Interviewer: How can a small helical binder grip a surface where aromatic rings and other nonpolar side chains lie among polar groups that are costly to strip of water? That is the problem at this site on the phage tail assembly chaperone protein (E, or 41 or 14) from Hyphomicrobiales.

The target sequence: MAAWEDGKFKFHFDYEIEAHGEKVKEFVLREPNGADVISVGNPVQFDPISDPPRVLVDDKRMAAMISRLADVPPSSVAKLKPKDLISLGWHLTPFFMPV

The starting minibinder: LSRPQRTMQEILAIIEDVEEAHKGSPRVYRLIQEIKQRAAVLFAQGKEKEARQALEKFLKKAAQ

Computed backbone of the complex, before any changes:
């Protein structure tokens, strides 16, 4: 279960990933700010023109965003199973949408 | 977080619970991809009520 606690998001997975020389089973992400978007690009795009309209997640930018927010190397993010990478990306989408 | 953002987080959490409960089902997996996209579009359009309604329909379909 993933949840925001005290401005931090804990994302658990049931395998080990090495980050900074330590083995972890979760990433802890802070909330993104404008500097994060400037640095790695907006990972979420809303295409209102397509039929039907679509929200598109740029997985390359989202992986870079996750690395930045969790303070883990990109190689650590790359070791997430595809399902978990995609799921974590979707949990972050509310921060990048026009609301 | 704003109220619309909290609503979307709640919707995504419910969807994740269903995904975990139906791990390995290709039918539910496709429904998951559809509802994530539909809810995200409705949220981006400011249609929070419609996003909640879409979630309710998804829950009924996933229970079939």

Designer: The binder's first helix lies along target His91 and Pro94, while its second crosses target Trp90, Val55 and Phe46. Every structure and binding outcome here is a prediction from a modelled interface, not a measurement.

Interviewer: How does Glu16→Ala affect the thermodynamic favourability of binding?

Designer: It is predicted to be about the same. In the first helix, glutamate hydrogen-bonds to target His91, whereas alanine meets target Lys83 in a shifted pose. Gains and losses elsewhere may cancel out. The start remains the running best.

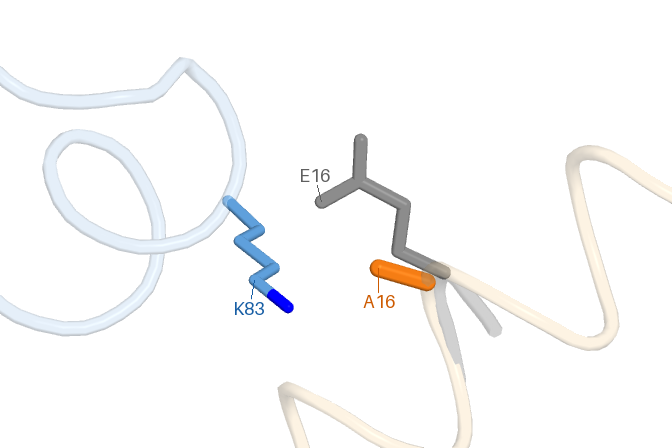
Glu16→Ala near target Lys83, with the old binder laid onto the new pose, the old side chain gray, the new one orange and the target blue. Each close-up shows one of several predicted models, with close polar atoms joined by dashes; a bond that most other predictions lack is treated as absent in the text.

Interviewer: Is Ala44→Arg a gain-of-affinity mutation?

Designer: No, predicted affinity falls sharply. This second-helix alanine rests against target Phe46. With arginine the binder has no reliable placement, so I can only infer that a long, charged side chain suits this nonpolar patch poorly.

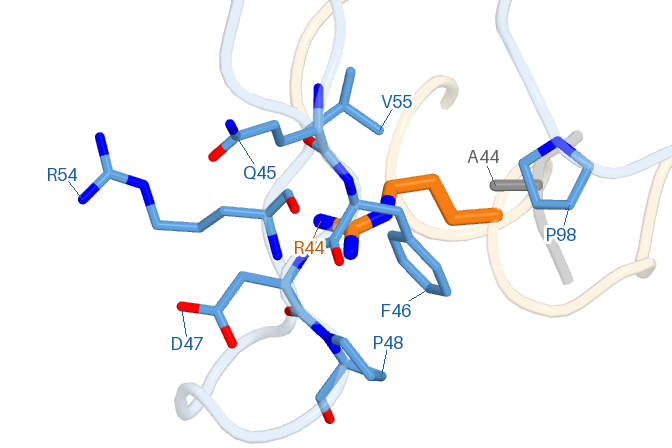
Ala44→Arg laid onto the earlier pose, near target Phe46, Val55 and Pro98.

Interviewer: Does Tyr29→Trp + Ala44→Ile improve binding?

Designer: Yes, greatly in the prediction, and the pair becomes the running best. In the second helix, Tyr29 has no lasting contact, but tryptophan lies against target Lys83 and Ile86. Isoleucine keeps target Phe46 and also reaches Pro98 and Val99. Both plausibly bury more nonpolar surface, but their contributions cannot be separated.

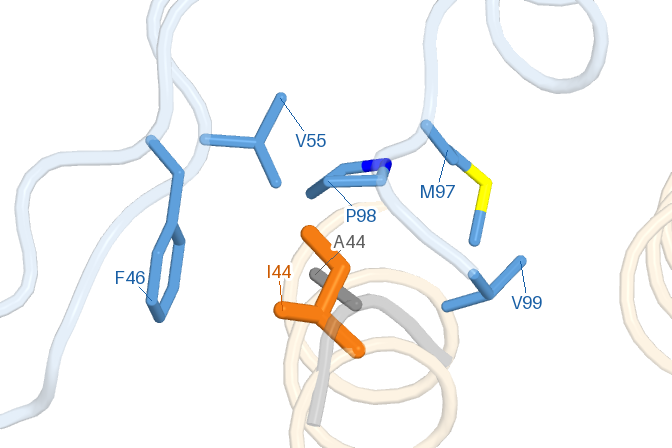
Ala44→Ile among target Phe46, Pro98 and Val99.

Interviewer: What does Lys36→Phe do to the favourability of binding?

Designer: It drops steeply in the model, so lysine stays. Either side chain meets target Trp90 from the second helix, but with phenylalanine, binder Leu12 and Ala40 lose touch with that tryptophan. The rigid ring may disturb the packing around it.

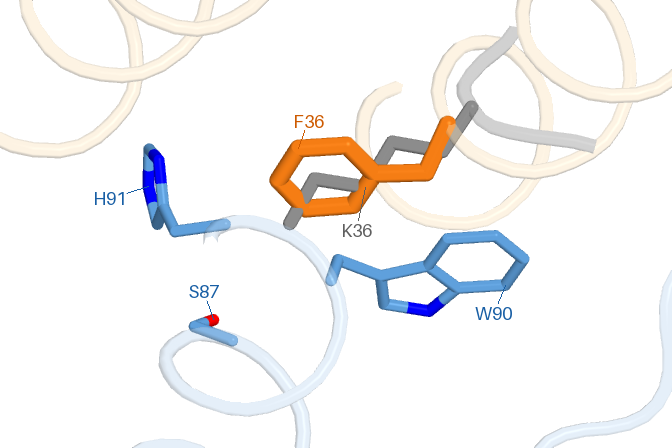
Lys36→Phe beside target Ser87, Trp90 and His91.

Interviewer: Does Gln37→Leu bring a gain in affinity?

Designer: No, a large loss is predicted, and glutamine stays. From the second helix it hydrogen-bonds to the backbone of target Val55 and touches both Val55 and Trp90. Leucine's side chain cannot make that bond, a likely cause, though the variant's pose is uncertain.

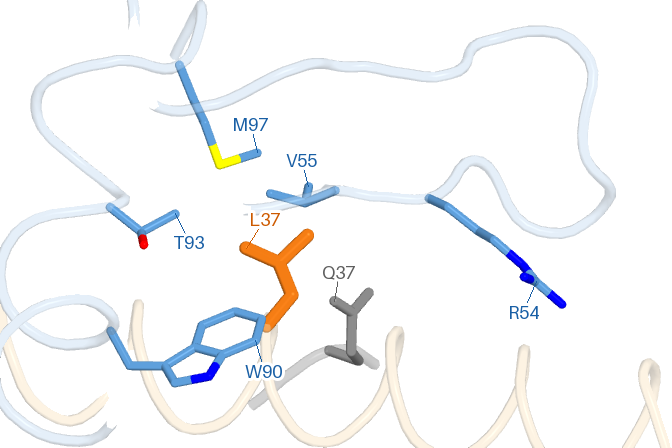
Gln37→Leu near target Arg54, Val55 and Trp90.

Interviewer: Does Glu16→Ala improve binding on the present running best?

Designer: Yes, predicted binding improves, and alanine is carried forward. Here glutamate only leans on target Ala2, without its earlier hydrogen bond, and alanine grazes target Ala2 and His91. Shedding a charge may help once it lacks a partner, which would explain the difference from the first round.

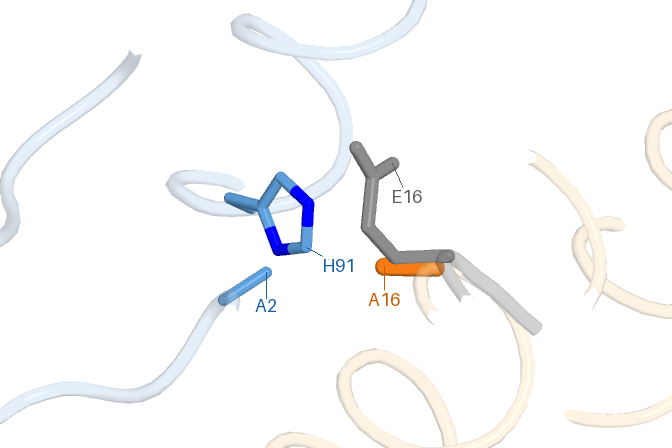
Glu16→Ala beside target Ala2 and His91.

Interviewer: How does Leu12→Tyr affect the favourability of binding?

Designer: It is predicted to fall a long way. From the first helix, leucine nestles against target Trp90, His91 and Pro94. Tyrosine loses His91, binder Gln37 and Ala40 come off Trp90, and binder Glu19 loses its hydrogen bond to target Ser87. The ring is probably too bulky, and leucine stays.

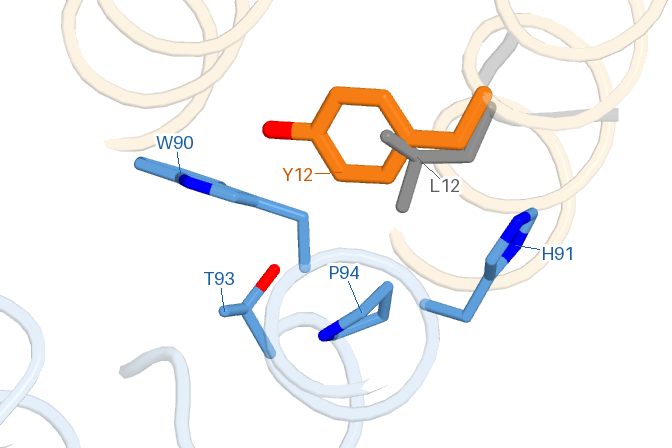
Leu12→Tyr among target Trp90, His91 and Pro94.

Interviewer: Is Leu12→Ile a gain-of-affinity mutation?

Designer: No, computed affinity is much lower, so leucine stays again. Isoleucine keeps target Trp90 and His91 but loses its packing against Pro94, as does binder Gln5. Since it is leucine's size but branches nearer the backbone, shape seems to matter here.

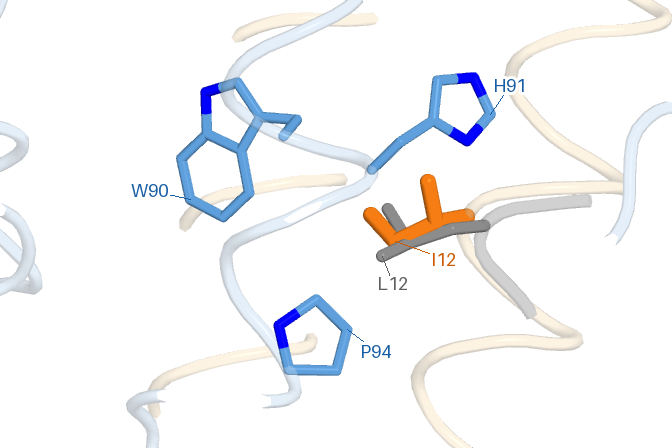
Leu12→Ile beside target Trp90, His91 and Pro94.

Interviewer: Does Lys36→Arg improve binding?

Designer: Yes, modelled binding improves, and arginine joins the running best. It retains lysine's contact with target Trp90 and adds a hydrogen bond to target Ser87. Taken with the phenylalanine result, this suggests a preference for a flexible chain with a polar tip.

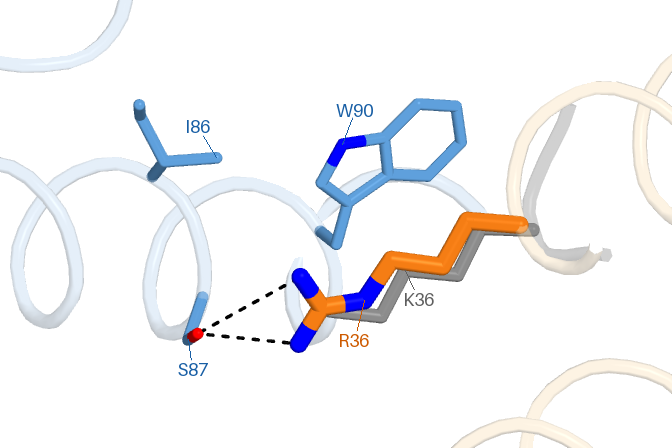
Lys36→Arg near target Ile86, Ser87 and Trp90.

Interviewer: What happens to the favourability of binding with Phe43→Leu?

Designer: It goes up in the prediction, and leucine is kept. This second-helix phenylalanine only brushes target Val99, and leucine only brushes target Met97 and Val99. Binder Met8 gains target Trp90, while binder Gln5 and Ala40 lose contacts. These changes do not clearly explain the improvement.

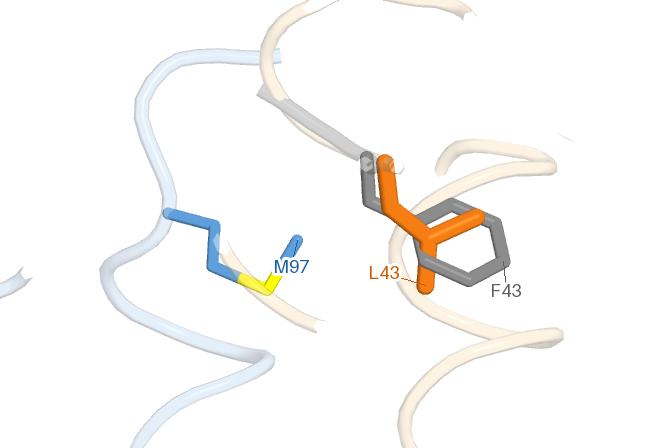
Phe43→Leu beside target Met97.

Interviewer: Does Gln9→Met raise affinity?

Designer: No, expected affinity is essentially unchanged, so glutamine stays. Both side chains reach from the first helix to target Trp4 and Pro94, suggesting that similar length is enough, whether the tip is polar or not.

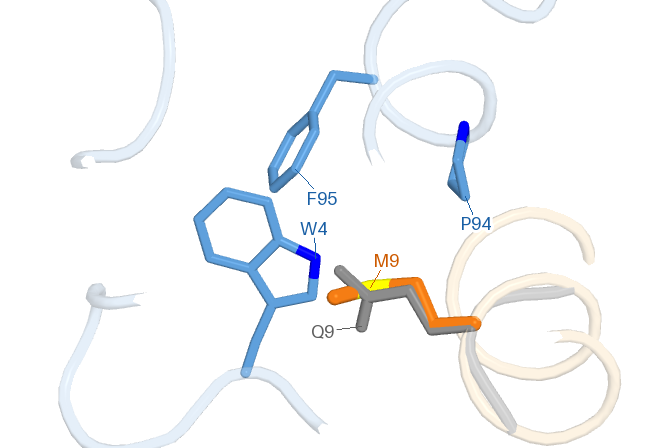
Gln9→Met near target Trp4, Pro94 and Phe95.

Interviewer: Does Gln45→Trp improve binding?

Designer: No, it is predicted to be roughly neutral and is not kept. On the second helix, glutamine skims target Pro53 and tryptophan settles against it. That contact may be too peripheral to matter.

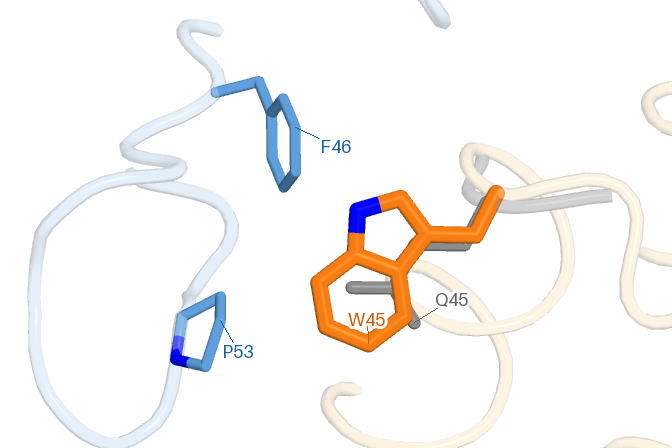
Gln45→Trp beside target Phe46 and Pro53.

Interviewer: How is the favourability of binding affected by Ala16→Asn?

Designer: It hardly moves in the model, so alanine stays. Asparagine makes fuller contact with target His91, which alanine only grazes. Both are uncharged, consistent with the idea that alanine's earlier benefit comes from removing a charge.

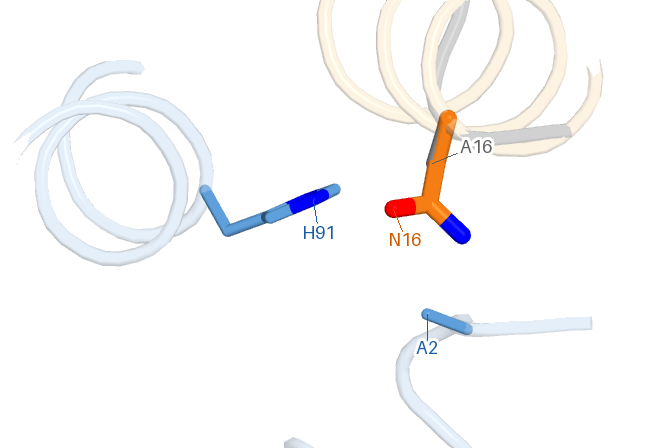
Ala16→Asn near target Ala2 and His91.

Interviewer: Is Ala13→Thr a gain-of-affinity mutation?

Designer: No, predicted affinity is about level, and alanine stays. This first-helix alanine scarcely reaches target Ala2, whereas threonine touches target Met1 and Ala2 and hydrogen-bonds to the latter's backbone. A bond to a possibly mobile chain end may be worth little.

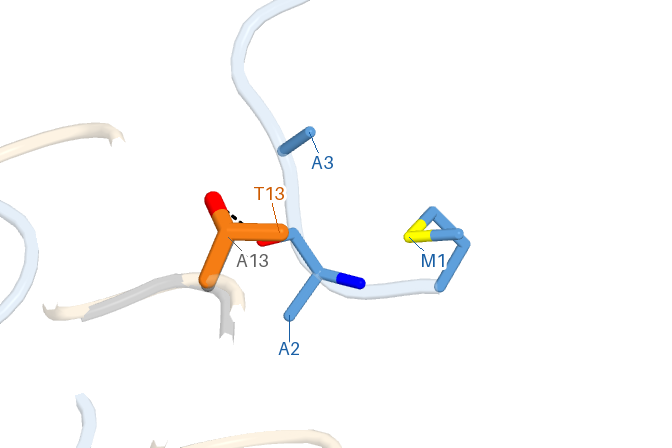
Ala13→Thr beside target Met1, Ala2 and Ala3.

Interviewer: Does Gln5→Val improve binding?

Designer: No, the computed effect is roughly neutral, so glutamine stays. Early in the first helix, valine still touches target Pro94 but gives up the hydrogen bond to its backbone and the contact with target Val99. Binder Ala40 regains target Trp90, perhaps compensating.

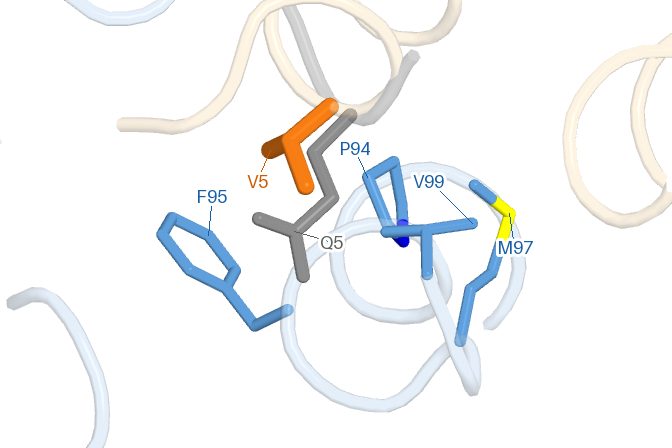
Gln5→Val near target Pro94, Met97 and Val99.

Interviewer: What does Lys23→Pro do to the favourability of binding?

Designer: It is predicted to be largely unaffected, and lysine stays. In the loop between the helices, lysine forms a salt bridge with target Asp14, while proline has no persistent contact. Binder Gln37 also loses target Arg54. The bridge may add little because water competes for its charges.

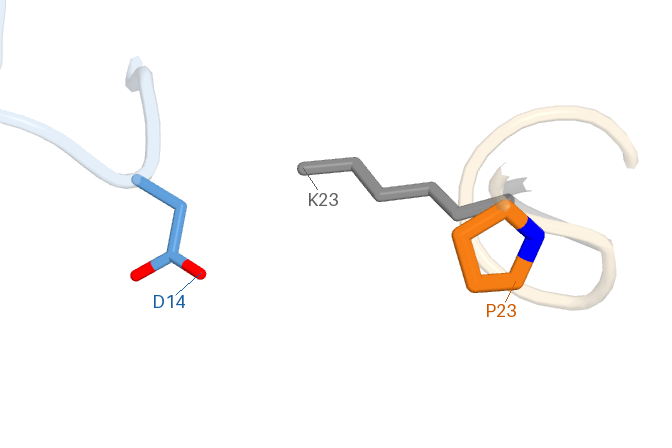
Lys23→Pro near target Asp14.

Interviewer: Which design ranks highest overall?

Designer: The one carrying Glu16→Ala + Tyr29→Trp + Lys36→Arg + Phe43→Leu + Ala44→Ile. It is predicted to bind far better than the start, with a confidently modelled interface.

Its sequence: LSRPQRTMQEILAIIADVEEAHKGSPRVWRLIQEIRQRAAVLLIQGKEKEARQALEKFLKKAAQ

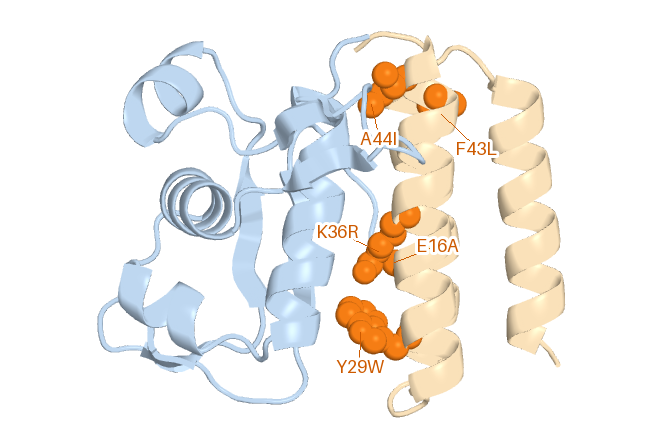
The whole final complex, with the target pale blue, the binder pale orange and side chains that differ from the start as orange spheres.

Interviewer: What does this target want from a binder?

Designer: The predictions favour close packing around target Trp90, His91 and Pro94, with hydrogen bonds alongside. On the binder, that means Leu12 for its shape, Arg36 reaching target Trp90 and Ser87, and Gln37 bonding to the backbone of target Val55. They also favour binder Trp29 and Ile44 as a pair, facing target Ile86 and Phe46 respectively, and in that setting a small, uncharged residue at 16 and leucine at 43.

They disfavour tyrosine or isoleucine at binder position 12, phenylalanine at 36, leucine at 37 and arginine at 44. The mutations tried at 5, 9, 13, 23 and 45 barely change predicted binding, so the predictions favour preserving the central fit over adding contacts at the edges.